Mutations in a minibinder against a Limosilactobacillus transcriptional regulator

The target is a transcriptional regulator from Limosilactobacillus, or possibly one domain of it.

Target sequence: MKTSVEKMVIAMLKEYPRLDQKINDRREEIKRFDWSTDENVGGGRAQYKPWTYYDTLIDRWQQDNQINAWQREKAAISDCYNHADEDTQLIIRSVYFGRGETIRSLIATDQLYCSLKTAYAKRNHFIEDVARRLHILFL

Starting binder sequence: QSKAERDRALADLVEYSLEYANADPELANRRFALYRAYREEPDSEALYQEVLKEGEIAKRQIEELRAQ

Co-folded model of the target and the binder:
Amino acid sequence: MKTSVEKMVIAMLKEYPRLDQKINDRREEIKRFDWSTDENVGGGRAQYKPWTYYDTLIDRWQQDNQINAWQREKAAISDCYNHADEDTQLIIRSVYFGRGETIRSLIATDQLYCSLKTAYAKRNHFIEDVARRLHILFL
Amino acid sequence: QSKAERDRALADLVEYSLEYANADPELANRRFALYRAYREEPDSEALYQEVLKEGEIAKRQIEELRAQ
């Protein structure tokens, strides 16, 4: 796995806890933008707007590329996490989703009971699995 | 029902659905599919009744959201 791919996945993991909020915020931006450009063309009655007006709003809401990208990242990370073993889940949750613990700290505080070598192998395998699901492993 | 009444019911559905869309995106997608289906078959009484039903539900949802 290239170092650039590893760094991209790590950045996604660090942002994972905020993805739902980012998706919601982006949807609210699209909704406000679309409504803020809505002149009262039909004299203030909704059914006087042409159907193409509503078609455009629906299409923009459904097909925003940024929201779609975040949904794909969320799905890939969630799927890999939910199928990972308990040690891997603890590592990813503590190191990337939480306050940024270290693997060494998890072992030192008896939260993780595998060797340092095994812990890094589990972490690396998880990163590769995410990269594989996103089809970026071999960029 | 007149064409004007049917058009008004459909416009109400889509406007309330867009306003509520971020609160329940899966529901929004189903309501947008209903909108598209009725646009393709505007003489369907079955689809018209679904438009009325979902439009009233969406209206109540928005009124509840606005009251918060």
């Amino acid at each position: 796995m290239k170092t650039s791919v590893e760094k991209m996945v790590i950045a996604m993991l660090k942002e994972y806890p905020r993805l739902d909020q980012k998706i919601n915020d982006r949807r609210e931006e699209i909704k406000r933008f679309d409504w803020s450009t809505d002149e009262n063309v039909g004299g203030g009655r909704a059914q006087y707007k042409p159907w193409t007006y509503y078609d455009t709003l629906i299409d923009r809401w459904q097909q925003d590329n940024q929201i779609n990208a975040w949904q794909r990242e969320k799905a890939a990370i969630s799927d890999c996490y939910n199928h990972a073993d308990e040690d891997t889940q603890l590592i990813i949750r503590s190191v990337y989703f939480g306050r940024g613990e270290t693997i060494r700290s998890l072992i030192a505080t008896d939260q993780l009971y595998c060797s340092l070598k095994t812990a890094y192998a589990k972490r690396n395998h998880f990163i590769e699995d995410v990269a594989r699901r996103l089809h970026i492993l071999f960029l | 029902q007149s064409k004007a009444e049917r058009d008004r019911a459909l416009a109400d559905l889509v406007e309330y659905s867009l306003e509520y869309a971020n609160a329940d995106p899966e529901l929004a997608n189903r309501r947008f599919a209903l909108y598209r289906a009725y646009r393709e078959e505007p003489d369907s009484e079955a689809l018209y009744q679904e438009v009325l039903k979902e439009g009233e539900i969406a209206k109540r949802q928005i009124e509840e959201l606005r009251a918060q």

All structures and binding effects described here are computed, and none has been measured.

Owing to A11F+L18M, the complex is predicted to strengthen. Both mutations sit in the binder's first helix. A11 touches only target W51, whereas F11 also reaches Y48 and Y54. M18 keeps target L57 and trades I58 for Y54 and W61 as the binder shifts. A larger ring and a flexible, nonpolar chain plausibly suit this aromatic surface, though neither is tested alone. This mutant becomes the parent sequence.

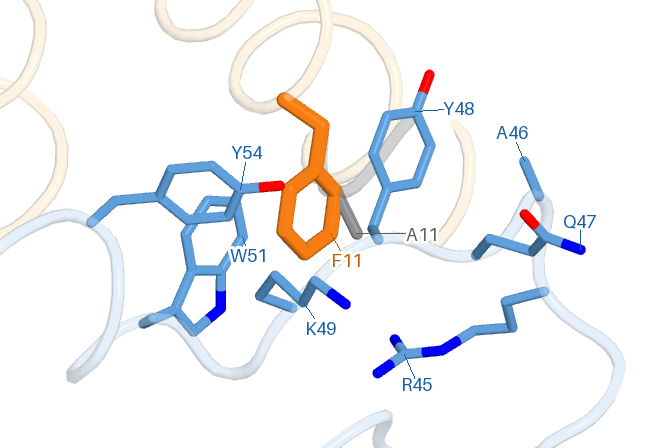
A11F beside target Y48, W51 and Y54, with the old side chain gray, the new one orange and target residues blue. The close-ups each come from a single predicted structure, whose polar contacts are dashed; a bond that most other predictions lack is treated as absent in the text.

For F11V+F32Y+Y35F+E41N, the predicted direction of binding is upward. V11 retains only target W51, so the large ring appears dispensable. In the second helix, Y32 rests on target I58 as F32 did. F35 gives up hydrogen bonds to target D55 and the W51 backbone and lies against W51 and Y54, while binder R36 gains a salt bridge to D55. Loop position 41 stays off the interface. The credit cannot be divided, and all four mutations enter the parent sequence.

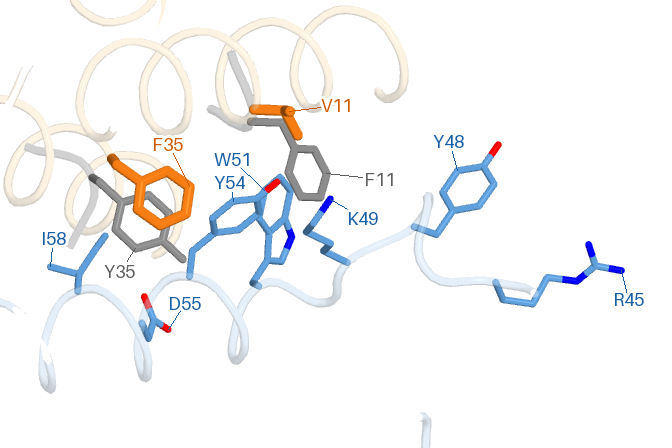
Y35F and F11V near target W51, Y54, D55 and I58.

Under the Y16K+R39T mutant, interaction with the target is predicted to be essentially unaffected. Binder position 16 makes no lasting contact either way. T39 still touches target W51 but loses arginine's salt bridge to D55, and the pose shifts. That bridge seems expendable, perhaps because binder R36 also pairs with D55. The parent sequence is unchanged.

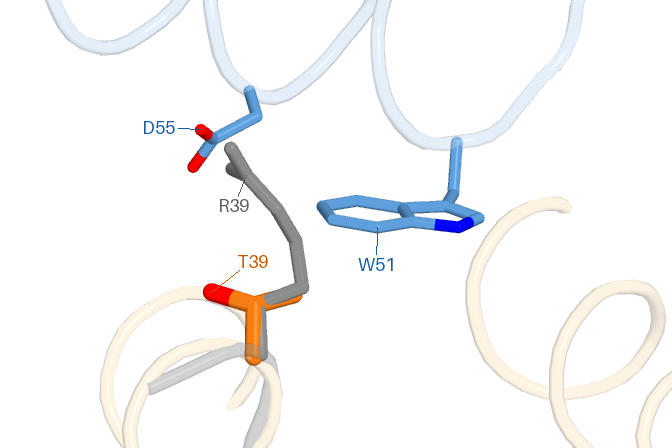
R39T beside target W51 and D55, with the old binder overlaid on the new pose.

What happens with D7N+P25H+F35W+R36L is that predicted binding goes down sharply. Binder N7 stays on target W51, and H25 moves from Q71 to D20, Q21 and N24. W35 leaves target W51 and Y54 for I58. L36 also settles on I58, giving up the salt bridges to D55 and D59. Leaving those acids without arginine is a likely cost, although the bulkier ring may also displace the binder.

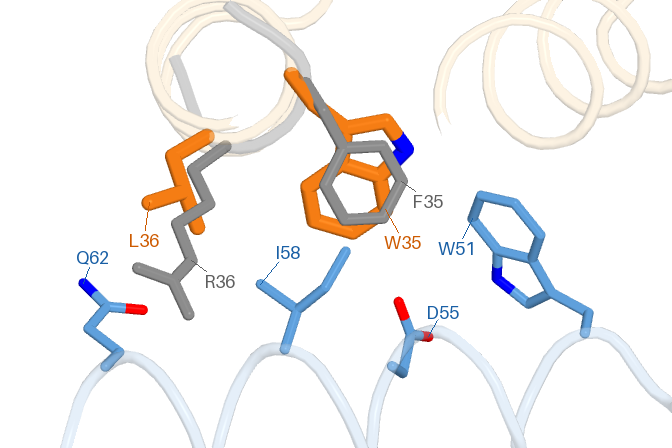
F35W and R36L near target W51, D55, I58 and Q62, with the old binder overlaid on the new pose.

With L10M+E15D+A21Y+R39L, the modelled complex weakens greatly, and the binder cannot be placed reliably. In the parent sequence, L10 and R39 touch target W51, E15 hydrogen-bonds to Y54, and A21 only grazes R27 and Q71. Aspartate may be too short to reach Y54, or tyrosine too large for position 21, but no new contacts are available to check this.

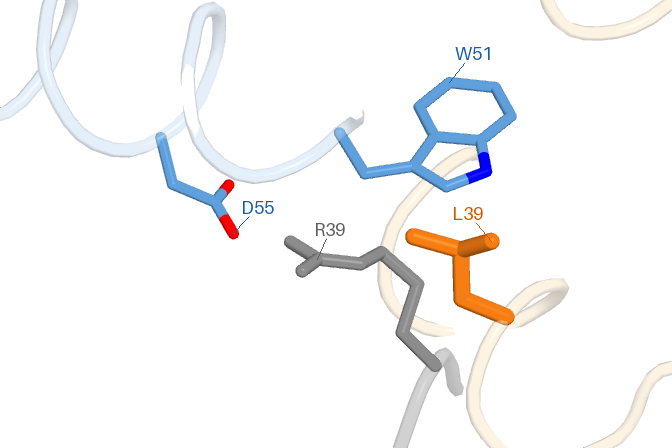
R39L with target W51 and D55.

For V14T+Y16K, predicted binding moves downward. Binder T14 touches target Y54 as valine did, position 16 remains out of contact, and binder R36 loses its bridge to D59. Since Y16K also appears in the earlier neutral mutant, V14T is the likelier cause. Threonine has nearly valine's shape but brings a hydroxyl to a nonpolar contact.

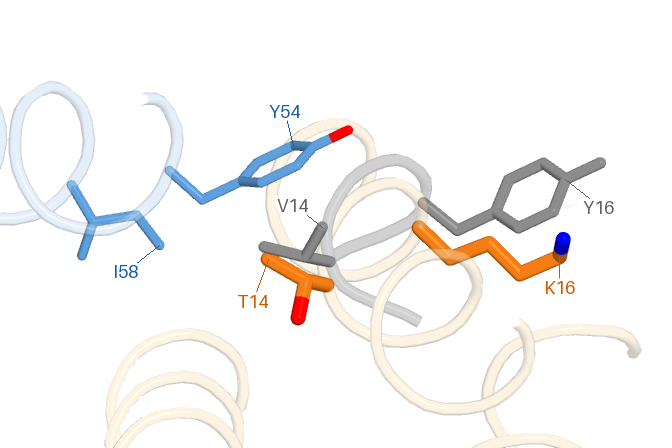
V14T and Y16K, shown with target Y54 and I58.

Under D7E+L10F+N22D+Y32K, interaction is predicted to be strongly disfavoured, with no dependable binding geometry. Binder D7 and L10 originally flank target W51, and Y32 covers I58. N22, at the end of the first helix, hydrogen-bonds to target N24, R27 and the D20 backbone. The mutant puts one charge near the acidic D20 and another at the nonpolar I58 contact, and either could be costly.

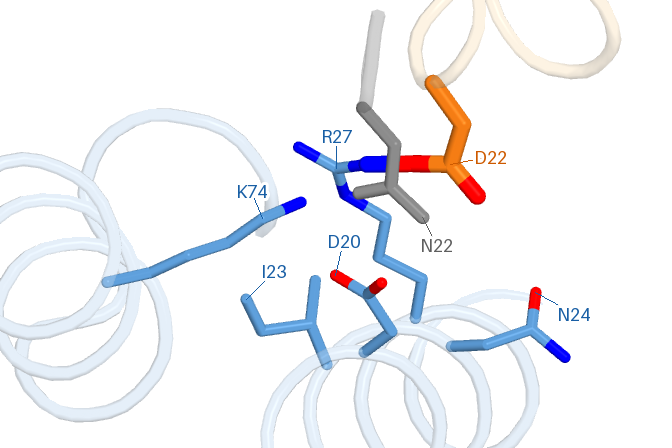
N22D among target D20, N24, R27 and K74.

With D7F+Y32W, predicted binding falls steeply. F7 leaves target W51 for P50 and Y54, while W32 spreads from I58 onto W61 and Q62. Meanwhile binder V11 loses W51, and M18 loses Y54 and L57. The larger rings find new partners, but apparently at the expense of existing packing.

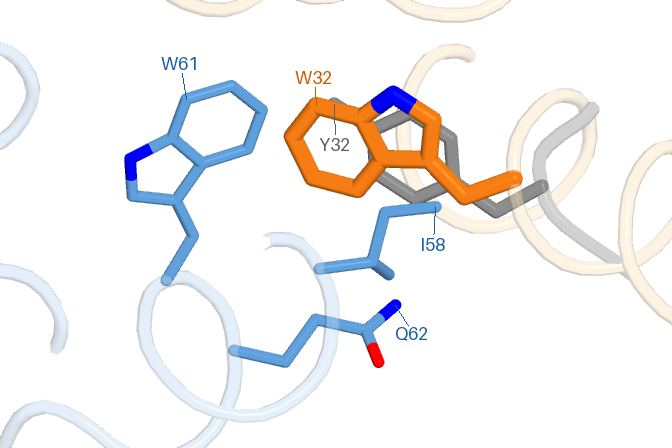
Y32W beside target I58, W61 and Q62.

Owing to N22Y+Y32F, the complex is expected to weaken considerably. Binder Y22 loses asparagine's hydrogen bonds and finds no stable partner. F32 keeps target I58 and adds W61, so its contacts show no obvious defect. A bulky residue at 22 may be hard to accommodate, but the loss of the hydroxyl at 32 cannot be excluded as a cause.

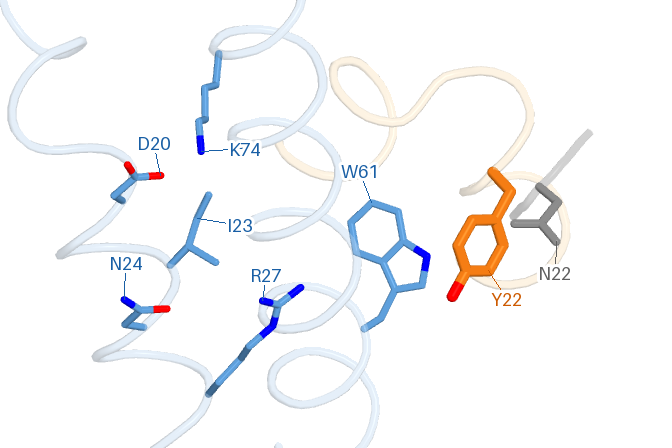
N22Y near target D20, N24, R27 and K74.

The predicted direction for D7Y+E15F+Y32R+R36Y is steeply downward, and the model settles on no trustworthy pose. Besides changing the residues against target W51 and I58, this mutant removes the hydrogen bond from binder E15 to Y54 and the bridges from R36 to D55 and D59. Aromatic rings are probably poor substitutes for these charged groups.

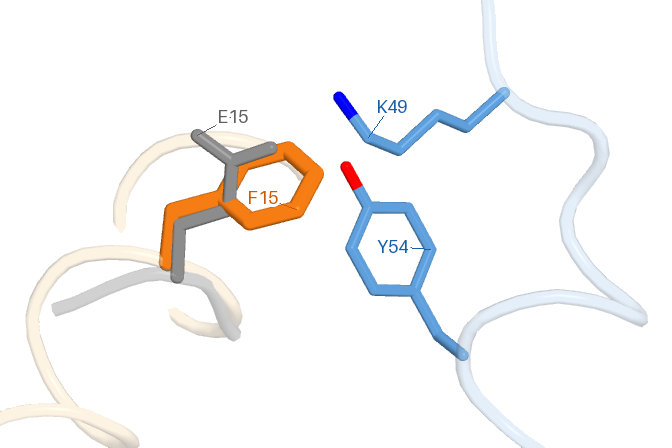
E15F near target K49 and Y54, with the mutant overlaid on the earlier pose.

Under D7V+V14M+E15I+R36F, the modelled interaction is disfavoured. V7 keeps target W51, and M14 extends from Y54 to I58 and W61. I15 touches Y54 without a hydrogen bond, while F36 abandons target D55 and D59 for I58 and Q62. The pose shifts, and the added nonpolar contact does not seem to repay the lost polar pairings.

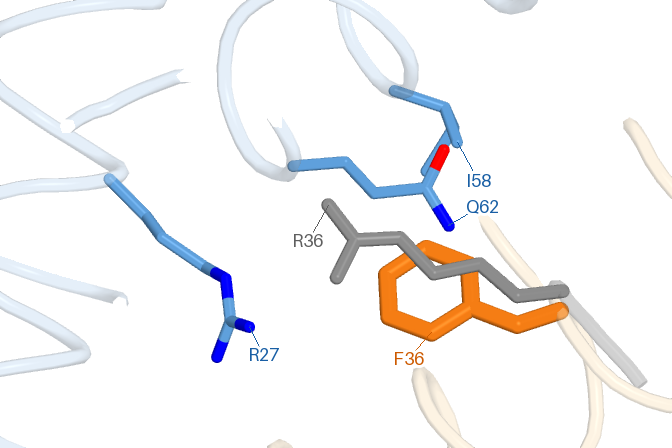
R36F near target R27, I58 and Q62, with the old binder overlaid on the new pose.

What E15V+M18L does to predicted binding is lower it sharply. V15 still touches target Y54 but cannot hydrogen-bond to it. L18 keeps Y54 and W61 and loses L57, and binder N22 lets go of target D20 and R27. The result fits a preference for glutamate at 15, unbranched methionine at 18, or both.

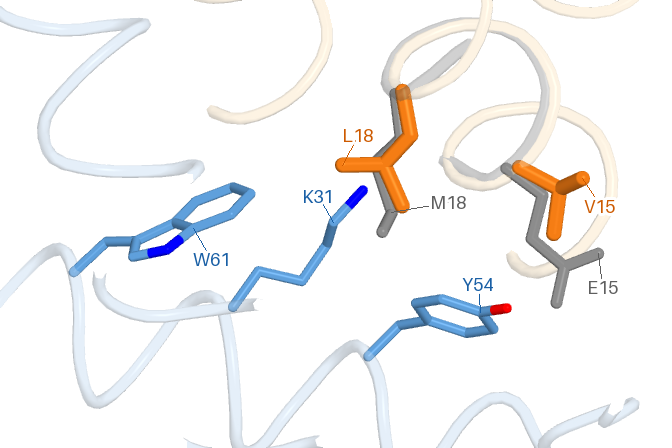
M18L and E15V near target K31, Y54 and W61, with the old binder overlaid on the new pose.

With D7V+N22D, the predicted complex weakens severely and has no reliable arrangement. Valine replaces the aspartate against target W51, and aspartate replaces the asparagine beside target D20. An earlier mutant carrying D7V still docks, which casts more suspicion on N22D and possible repulsion from D20.

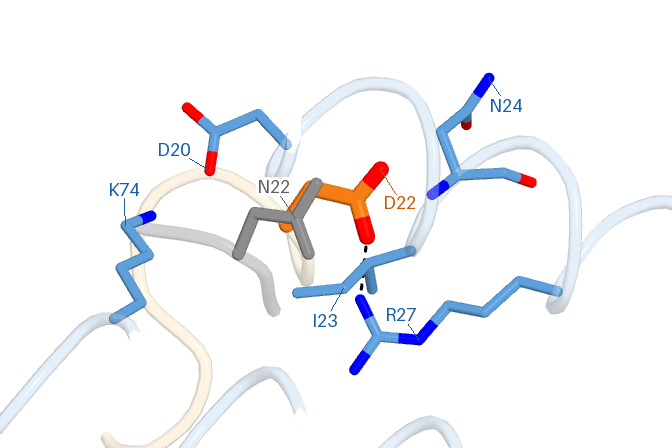
N22D with target D20, N24, R27 and K74.

For L13F+R39T+E40K+Q61N, the computed trend in binding is upward. Binder positions 13, 40 and 61, one in each helix, have no persistent target contact before or after. T39 keeps target W51 and drops the D55 bridge. Elsewhere, binder V11 gains target Y54, M18 gains I58 and F35 gains D55. R39T brought no gain alongside Y16K, so the other mutations may help indirectly, but the contacts do not show how. All four are carried into the parent sequence.

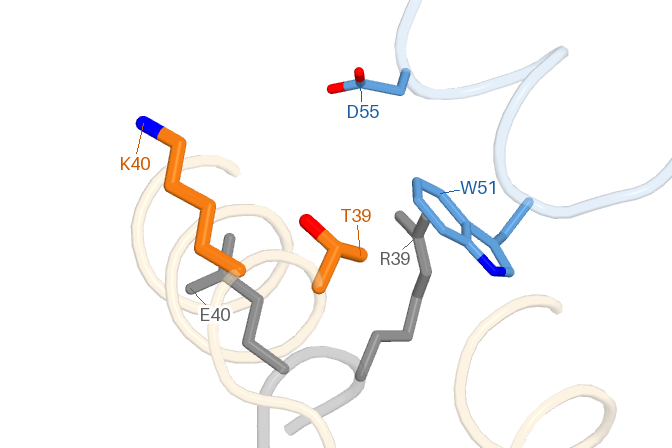
R39T and E40K, shown with target W51 and D55.

Under V14I+N22D, interaction is predicted to be heavily disfavoured. I14 adds target I58 to its Y54 contact. D22 forms a salt bridge with target R27 and touches N24, but loses D20 and K74. Even with that bridge, an acid at 22 again accompanies a large decline, although crowding by isoleucine may contribute.

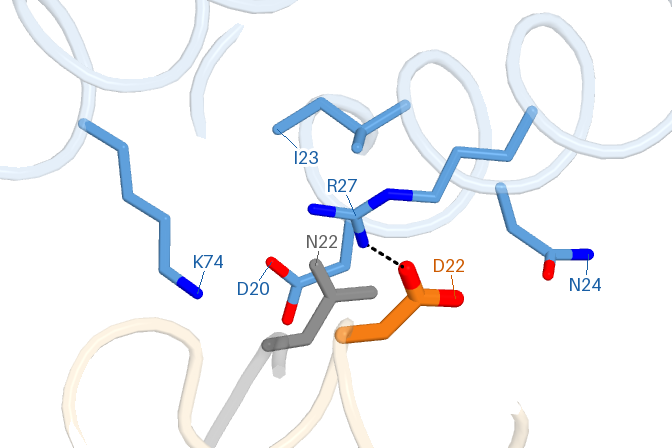
N22D beside target D20, N24, R27 and K74.

What happens with N22A+A33D is that predicted binding goes up. A22 gives up all of asparagine's hydrogen bonds and no longer engages the target. D33, in the second helix where alanine made no contact, hydrogen-bonds to target Q62 as binder N29 releases it. Binder E26 gains a salt bridge to target K74, and P25 meets D20. The asparagine network thus looks replaceable, and the earlier declines may reflect charge or bulk at 22. Both mutations join the parent sequence, with their separate effects unknown.

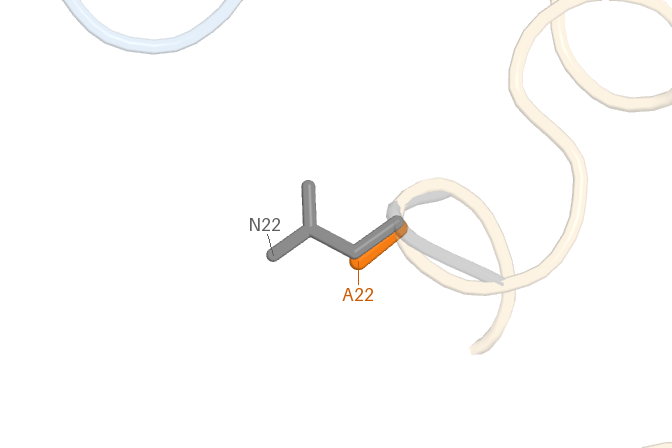
N22A, with the old binder overlaid on the new pose and no target residue near enough to be drawn.

Owing to N29I+R36E, the complex is predicted to weaken drastically, leaving the binder's placement uncertain. Isoleucine cannot reproduce the hydrogen bond from binder N29 to target R27. Glutamate at 36 reverses the charge facing target D55 and D59, probably turning attraction into repulsion.

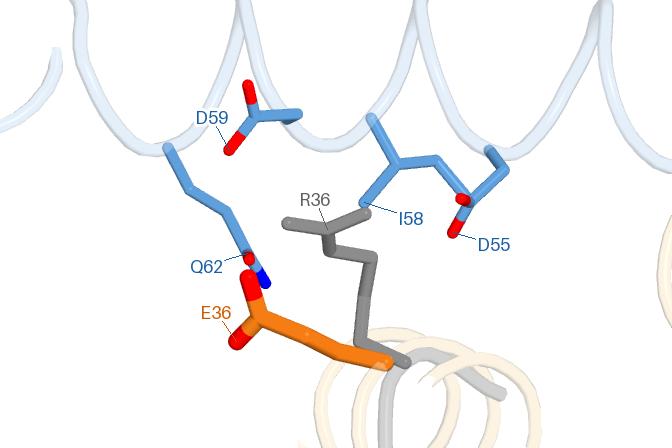
R36E near target D55, I58, D59 and Q62, with the mutant overlaid on the earlier pose.

For V14L+M18Q+E26S+N29H, predicted binding heads far downward, with no credible docked structure. L14 enlarges the residue against target Y54, and Q18 brings a polar amide to the patch formed by Y54, I58 and W61. S26 removes the charge paired with target K74, and H29 alters the partner of R27. Any of these could account for the loss.

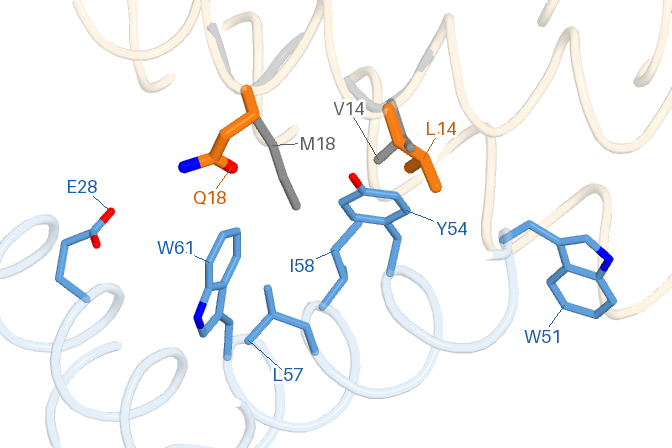
M18Q and V14L near target Y54, L57, I58 and W61, with the mutant overlaid on the earlier pose.

Under L10Y+M18F+Y32F+T39R, interaction is expected to be strongly disfavoured, and no pose is well supported. Y10 and F18 put rigid rings where leucine meets target W51 and methionine meets Y54, I58 and W61. F32 drops a hydroxyl beside I58 and W61, and R39 replaces a threonine that now hydrogen-bonds to D55. Those last two residues both occur in earlier parent sequences, so crowding at 10 or 18 is the more plausible explanation.

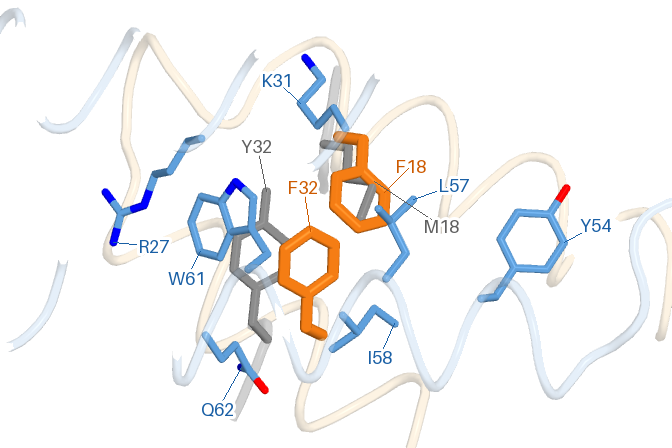
M18F and Y32F near target Y54, L57, I58, W61 and Q62.

The best design is the parent sequence reached with N22A+A33D. It is predicted to bind far better than the start, through a confidently modelled interface, and carries A11V+L13F+L18M+N22A+F32Y+A33D+Y35F+R39T+E40K+E41N+Q61N.

Final binder sequence: QSKAERDRALVDFVEYSMEYAAADPELANRRYDLFRAYTKNPDSEALYQEVLKEGEIAKRNIEELRAQ

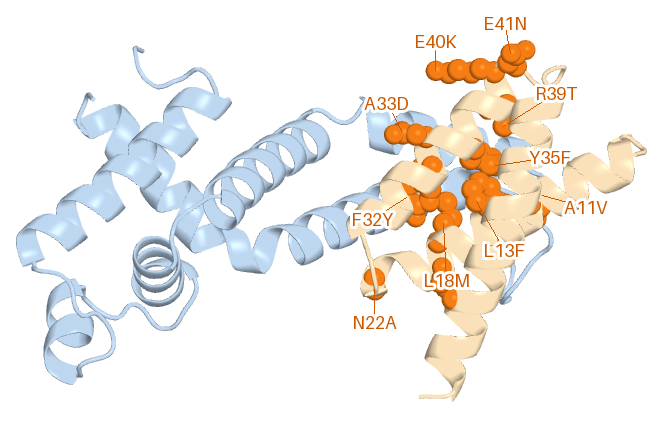
The whole final complex, with the target pale blue, the binder pale orange and the side chains that differ from the start as orange spheres.

The predictions favour a binder that covers the target's helical strip of W51, Y54, I58 and W61 with nonpolar side chains of suitable size. Binder L10 and V11 meet W51, V14 meets Y54, and flexible M18 spans Y54, I58 and W61. From the second helix, Y32 covers I58 and W61, and F35 lies against Y54, D55 and I58.

Around that strip, the predictions favour matched polar partners, most clearly binder R36 for target D55 and D59, and E15 for the Y54 hydroxyl. Every mutant replacing either is predicted to bind less well, as is every mutant replacing D7, which hydrogen-bonds to target W51. Binder E26, N29, D33 and T39 complete the rim by pairing with target K74, R27, Q62 and D55, respectively.

The predictions argue against an acid or a large ring at binder position 22, where alanine suffices, against polar residues at 14 and 18, and against extra bulk at 10, 14 and 32. Because every mutant combines mutations, these are recurring patterns rather than isolated effects, but they suggest that added hydrophobic contact is a poor trade when it displaces existing packing or removes the pairings at 15 and 36.